# Shaping a nanobody against a RelE family toxin

The target is a type II toxin-antitoxin system RelE family toxin from Burkholderiales, possibly a single domain of it: MTNQALKACKTLDAKQYRQVVSAILGLLTNPEPHDSQLMRGASRGERRLDVGEYRVIYAIAGETVEILVVGKRNGDEVYKIWERMS

The starting binder is a nanobody (VHH): QVQLQESGGGLVQAGGSLRLSCAASGILSNVLFMAWYRQTPGKQRERIAIIFSDGVTEYVDSVKGRFTISRDDAKNTMYLQMNSLIPEDTAVYYCNLATMTGRIIRPFWGRGTQVTVSS

Here is the predicted structure of the unmutated complex.
């Protein structure tokens, strides 16, 4: 039951952590902000959102948000992590 | 299950102060943040203050310097000290927190408390 997103969040510095948490807070009230995008190949409607230097892949289930991947925005690294989880 | 209850609202003259409290009942683990929102009729809720798990606080510009968010972890209670109140602060104030279990983030909301600032 390893959670990549939880582990990645623990490695963020305090400012980066707060930026990511603030963005996630926004998703709780607006799950499809204009700067989010549907993931190519999504089977559960997974979306991505860029937060500063980081990219968050998430899914919405009712009132909750499932955080699938958190990683740096460079090339397709976050996409590859998400694909391997599938 | 987690339940949130706000208290401390009421009627106050412009320039006055109020202290809002938000008591949480139930089991709290892995709290990501605690926050205060406010809402006036016909508008969306606005987040005005947040305190993160590391204790750092942030405020919207309209309340910065006048409002202070804090928490008492031993009592599972969050506070909003509201000073130098103006009529534009009139709103229903809501407390909010979210927990993370595994990779699932779940929000909880209080029922709200009315604050009315008269001139």
């Amino acid at each position: 039951m390893t959670n990549q997103a939880l582990k990645a969040c623990k490695t963020l510095d305090a400012k980066q952590y707060r930026q990511v948490v603030s963005a996630i807070l926004g998703l709780l009230t607006n799950p499809e902000p204009h700067d989010s995008q549907l993931m190519r190949g999504a089977s559960r409607g997974e979306r991505r959102l860029d937060v500063g230097e980081y990219r968050v892949i998430y899914a919405i289930a009712g009132e909750t948000v499932e955080i699938l991947v958190v990683g740096k925005r460079n090339g397709d690294e976050v996409y590859k992590i998400w694909e391997r989880m599938s | 299950q987690v339940q949130l209850q706000e208290s401390g609202g009421g009627l106050v003259q412009a320039g006055g102060s109020l202290r809002l409290s938000c008591a949480a009942s139930g089991i709290l683990s892995n709290v990501l943040f605690m926050a205060w929102y406010r809402q006036t009729p016909g508008k969306q809720r606005e987040r005005i203050a947040i305190i993160f798990s590391d204790g750092v606080t942030e405020y919207v510009d309209s309340v910065k310097g006048r409002f202070t968010i804090s928490r008492d972890d031993a009592k599972n209670t969050m506070y909003l000290q509201m000073n130098s109140l103006i009529p534009e602060d009139t709103a229903v104030y809501y407390c909010n927190l979210a927990t993370m279990t595994g990779r699932i983030i779940r929000p909880f909301w209080g029922r709200g408390t009315q604050v009315t600032v008269s001139s």

The site combines a target helix, running through Tyr17, Arg18, Val21, Ser22, Ile24, Leu25, Leu28 and Thr29, with a strand from Thr64 to Leu68. At the start, the binder's CDR1, CDR2 and framework meet the helix, while CDR3 lies along the strand and reaches the helix too. Residues are numbered sequentially along each chain, not by an antibody scheme.

All structures and binding effects described here are computed, not measured.

## 1. What happens when the binder's Leu32 changes to Phe?

Predicted binding is stronger, and this becomes the working design. In CDR1, Leu32 grazes target Tyr17 and Val21, whereas Phe grazes Tyr17 and Leu25. Around target Arg18, binder Glu58 gains a contact, Phe52 loses one and Asp54 gives up its salt bridge. An aromatic ring may suit this hydrophobic helix face, but such light contacts do not clearly explain the gain.

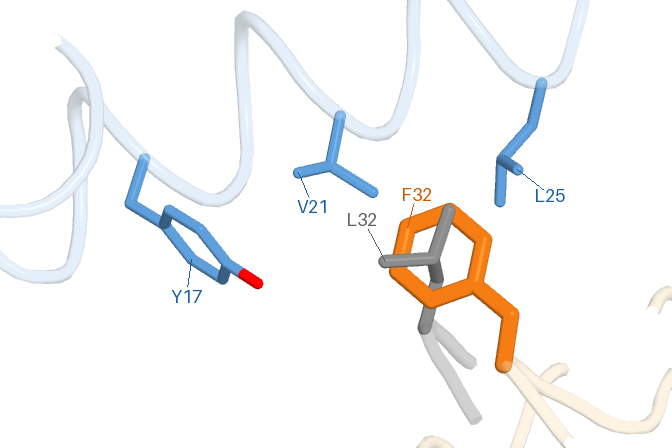
Leu32 to Phe, with the old side chain in gray, the new one in orange, and target Tyr17, Val21 and Leu25 in blue. In every panel, a dashed line is a polar contact in that particular model; some don't hold up in repeat predictions, and the text doesn't count them.

## 2. How does the binder fare with Ile104 to Leu and Ile105 to Leu?

Predicted binding is much weaker. Of these CDR3 residues, Leu104 keeps target Glu66 but loses Thr64. Leu105, like Ile, rests on target Leu28 and forms a backbone hydrogen bond with Val65. Isoleucine branches at its beta carbon, which favors an extended backbone, so the loop may now follow the strand less readily. Neither substitution can be blamed individually.

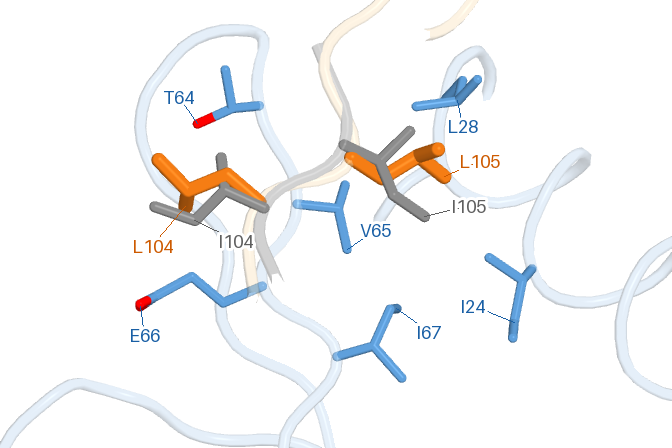
Ile104 to Leu and Ile105 to Leu, with target Leu28 and Thr64 to Ile67.

## 3. What does Phe52 to Leu do in CDR2?

It makes predicted binding weaker. The binder's Phe52 covers target Val21 and Leu25, while Leu reaches only Val21, and framework Arg47 also loses touch with Leu25. The smaller side chain probably leaves part of this hydrophobic patch uncovered.

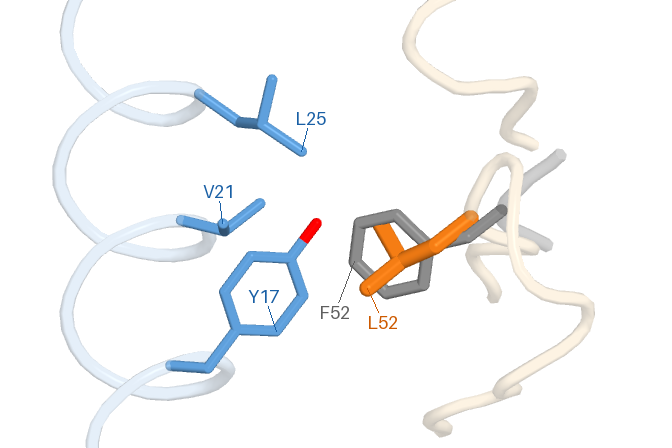
Phe52 to Leu beside target Tyr17, Val21 and Leu25.

## 4. What if Phe52 to Leu comes with Ile105 to Thr?

Predicted binding is far weaker, and the binder has no reliable placement on the target. In the working design, Phe52 lies against target Val21 and Leu25, and Ile105 against Leu28. Since Leu52 alone costs less, Thr105 appears to add harm. Threonine keeps the beta branch but puts a hydroxyl where a hydrocarbon seems to be preferred.

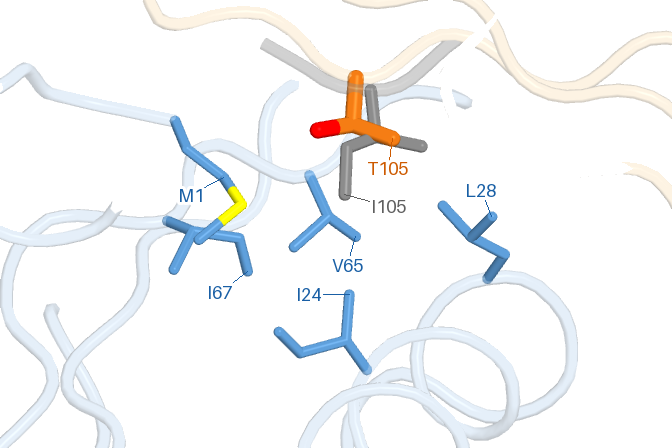
Ile105 to Thr, with target Ile24, Leu28, Val65 and Ile67.

## 5. What follows from Ala98 to Arg in CDR3?

The result is much weaker predicted binding, with no dependable model of the complex. The binder's Ala98 only brushes target Leu28. A long, charged arginine may find too little room there, or be poorly solvated beside the leucine.

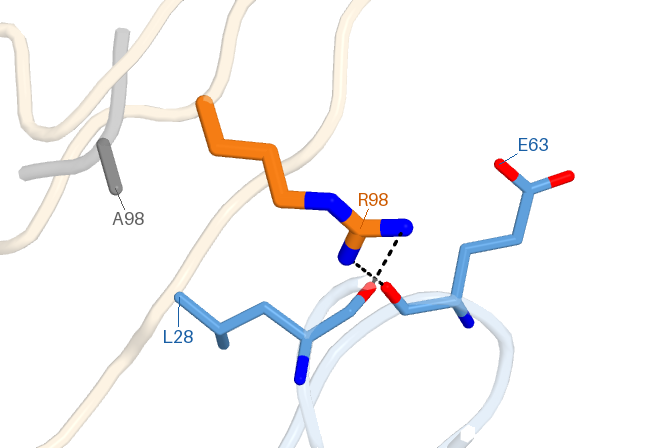
Ala98 to Arg near target Leu28 and Glu63.

## 6. How does Glu58 to Leu affect binding?

Predicted binding is weaker. Both Glu and Leu at this CDR2 position lie against target Arg18, so the contacts alone do not account for the difference. Although it forms no salt bridge, the glutamate may offer a favorable negative charge near the arginine.

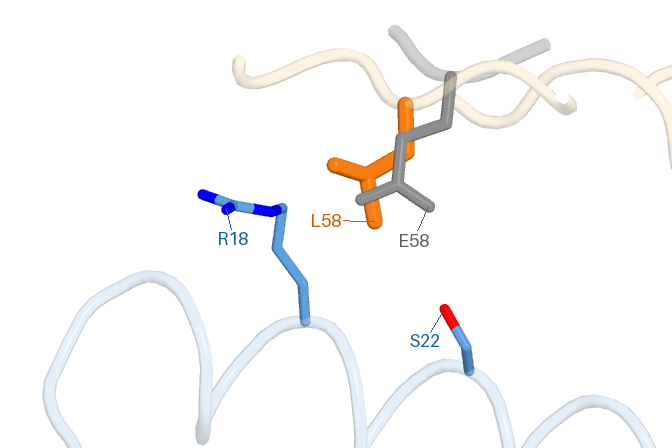
Glu58 to Leu beside target Arg18 and Ser22.

## 7. What comes of Phe52 to Thr?

Predicted binding is far weaker. Binder position 52 leaves target Val21 and Leu25 and touches Tyr17 instead. In the framework, Tyr37 picks up target Leu25, and Arg47 settles against Ser22 and hydrogen bonds to its backbone, but these additions do not compensate. The order of Phe, then Leu, then Thr suggests that this position rewards a large nonpolar surface.

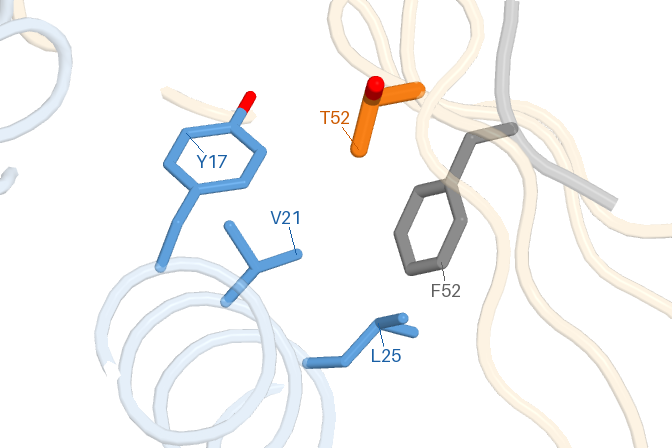
Phe52 to Thr, with target Tyr17, Val21 and Leu25.

## 8. What about Phe32 to Asn together with Ile105 to Ser?

With this pair, predicted binding is much weaker and the binder's position is uncertain. Phe32 lightly touches target Tyr17 and Leu25 in the working design, and Ile105 sits on Leu28. Small polar side chains are plausibly a poor match for both surfaces, though their separate costs are unknown.

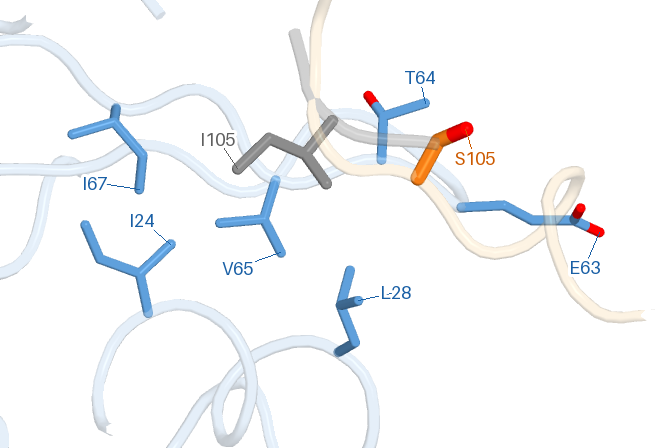
Ile105 to Ser among target Ile24, Leu28 and Glu63 to Val65.

## 9. Where does Pro107 to Asn lead?

It leads to far weaker predicted binding and no trustworthy bound arrangement. The binder's Pro107, late in CDR3, rests against target Leu28 and Glu63. Proline supplies a compact nonpolar ring and restricts the backbone, and asparagine may fail to replace either property.

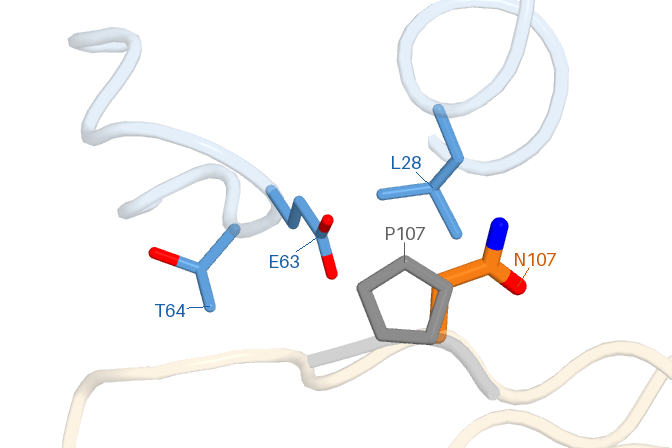
Pro107 to Asn near target Leu28, Glu63 and Thr64.

## 10. What is the effect of Ile104 to Glu?

Predicted binding becomes much weaker. Binder Ile104 spans target Thr64 and Glu66, whereas Glu keeps only Thr64. Binder Phe52 regains target Arg18, to no overall benefit. Repulsion from the target's Glu66 is a likely contributor, and the loss of beta branching may be another.

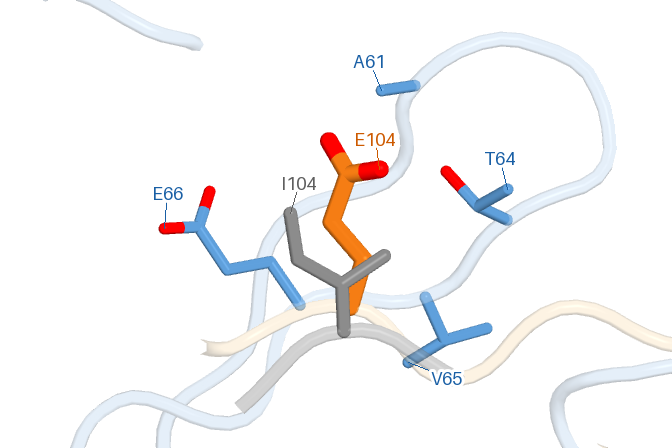
Ile104 to Glu beside target Thr64, Val65 and Glu66.

## 11. And how does Ile104 to His turn out?

Here predicted binding is weaker, though by less than with Glu. Histidine keeps both target Thr64 and Glu66 and adds a hydrogen bond to Thr64, while binder Phe32 and Ile105 pick up target Met1. However, binder Arg103 loses its backbone hydrogen bond with target Ile67, and Pro107 loses target Glu63. The new side-chain bond seems to come at the expense of the loop's fit along the strand.

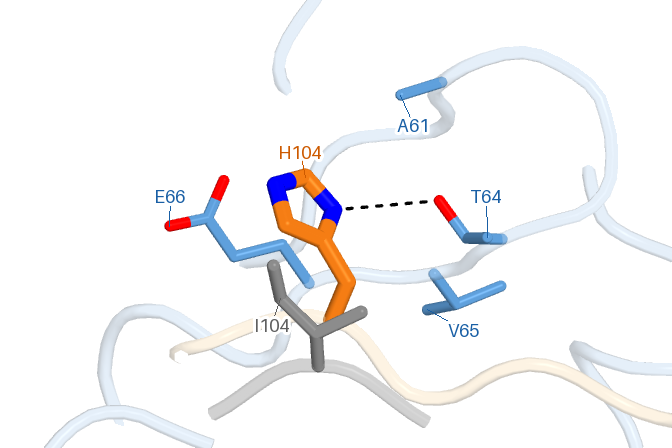
Ile104 to His, with target Thr64, Val65 and Glu66.

## 12. What happens with Gly102 to Leu plus Ile104 to Glu?

Predicted binding is far weaker, and no convincing complex emerges. In the working design's CDR3, Gly102 skims target Met1 and Thr2, and Ile104 meets Thr64 and Glu66. Leucine could crowd or stiffen the loop, but Glu104 is already very costly alone, so little can be concluded about position 102.

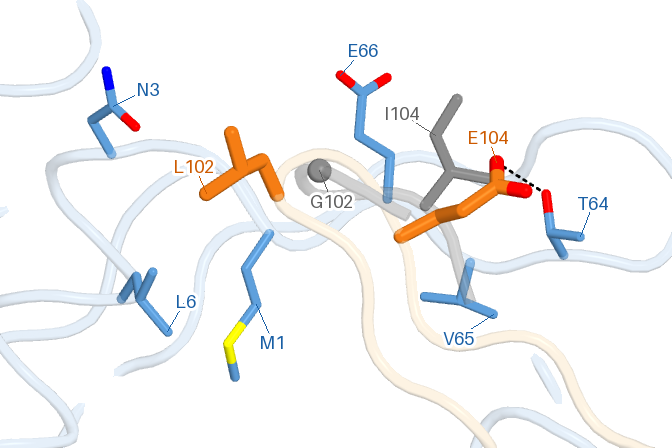
Gly102 to Leu and Ile104 to Glu, with target Met1, Asn3, Leu6, Thr64 and Glu66.

## 13. How do Val56 to Ile and Pro107 to Asp perform?

They give much weaker predicted binding, with the binding orientation unresolved. Val56 in CDR2 has no consistent target contact in the working design, while Pro107 touches target Leu28 and Glu63. Aspartate is the likelier cause, since it removes the ring and brings a negative charge near Glu63, but the pair does not prove this.

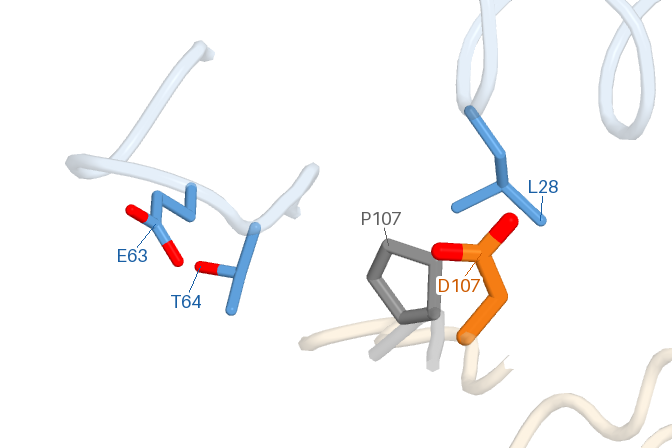
Pro107 to Asp near target Leu28, Glu63 and Thr64.

## 14. What do Phe33 to Ala and Ile104 to Thr bring?

Predicted binding is stronger, and both substitutions join Phe32 in the working design. In CDR1, Ala33 keeps target Leu25 but gives up Leu28, while Thr104 keeps target Thr64 and releases Glu66. Elsewhere, binder Phe32 gains target Ile24, Arg47 hydrogen bonds to the backbone of target Ser22, and Phe52 takes over from Glu58 against target Arg18.

Removing the ring at 33 may let neighboring residues settle closer to the helix. Threonine, unlike Leu, Glu or His, preserves the beta branch at 104. Both readings are plausible, but neither substitution is tested alone.

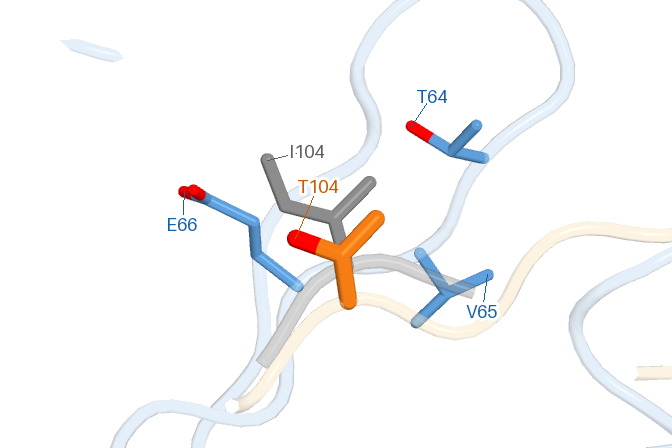
Ile104 to Thr beside target Thr64, Val65 and Glu66.

## 15. What results from Ile105 to Thr with Pro107 to Leu?

Against the updated working design, predicted binding is far weaker. Binder Ile105 touches target Ile24 and Leu28 and pairs with the Val65 backbone. Thr abandons all of these for target Met1, hydrogen bonding to its backbone. Leu107 holds target Leu28 but loses Glu63.

Binder Phe32 also leaves target Ile24, and the hydrogen bonds from binder Arg47 to Ser22 and from Arg103 to Ile67 disappear. Together, the substitutions appear to pull CDR3 off the strand.

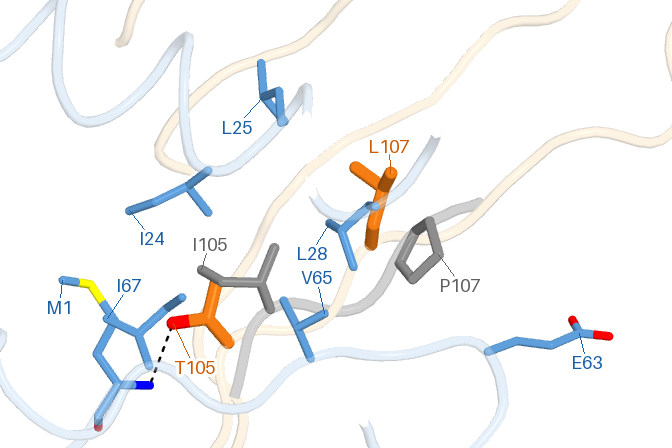
Ile105 to Thr and Pro107 to Leu, with target Met1, Ile24, Leu28, Glu63, Val65 and Ile67.

## 16. What about Ile105 to Phe with Pro107 to Tyr?

Predicted binding is much weaker, and the binder finds no well-defined placement. Ile105 and Pro107 both lean on target Leu28, with Ile24 and Glu63 as their respective other partners. Aromatic rings may be too bulky for this junction of helix and strand, although either substitution could be responsible.

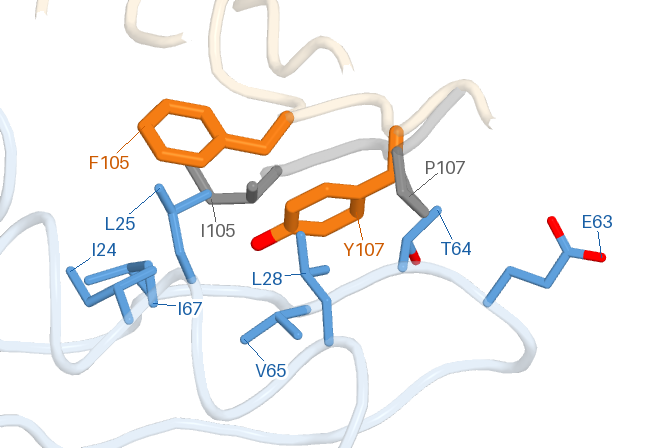
Ile105 to Phe and Pro107 to Tyr, laid onto the earlier design's pose, with target Ile24, Leu28, Glu63 and Val65.

## Which design comes out best?

Design 14 does, carrying Leu32 to Phe, Phe33 to Ala and Ile104 to Thr. Its predicted binding is far stronger than that of the starting nanobody, with moderate confidence in the modelled interface.

Its sequence is: QVQLQESGGGLVQAGGSLRLSCAASGILSNVFAMAWYRQTPGKQRERIAIIFSDGVTEYVDSVKGRFTISRDDAKNTMYLQMNSLIPEDTAVYYCNLATMTGRTIRPFWGRGTQVTVSS

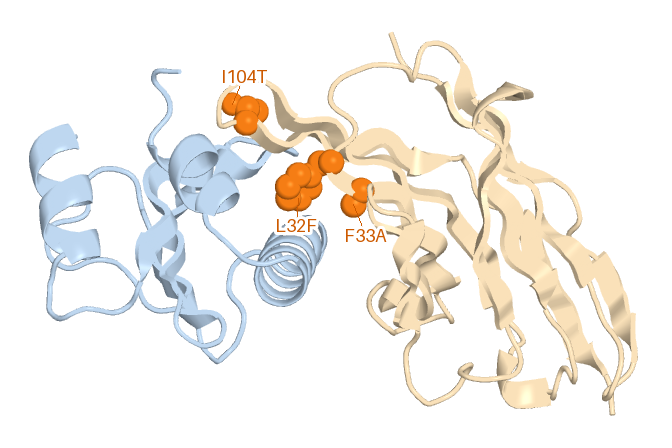
The whole final complex, with the target pale blue, the binder pale orange and the side chains that differ from the start as orange spheres.

## What does this target want from a binder?

Along the helix, the predictions favor broad nonpolar cover. Binder Phe32 lies on target Val21, Ile24 and Leu25, and Phe52 on Arg18 and Val21, with Ala33 and Ile50 against Leu25. Polar partners complete this face: Asp54 forms a salt bridge with target Arg18, and Arg47 hydrogen bonds to Ser22. Glu is preferred to Leu at 58.

Along the strand, they favor a CDR3 that pairs backbone to backbone, Arg103 with target Ile67 and Ile105 with Val65, while Arg103 also forms a salt bridge with Glu66. Position 104 seems to suit a beta-branched residue, with Thr tested only alongside Ala33. Ile105 and Pro107 provide compact hydrophobic packing on target Leu28. Every design that replaces either has far weaker predicted binding, though Ile105 is only ever changed alongside another residue.

The predictions argue against shrinking Phe52, putting a bulky charged residue at 98, placing acidic side chains near target Glu63 or Glu66, and gaining a side-chain hydrogen bond at the cost of backbone pairing with the strand.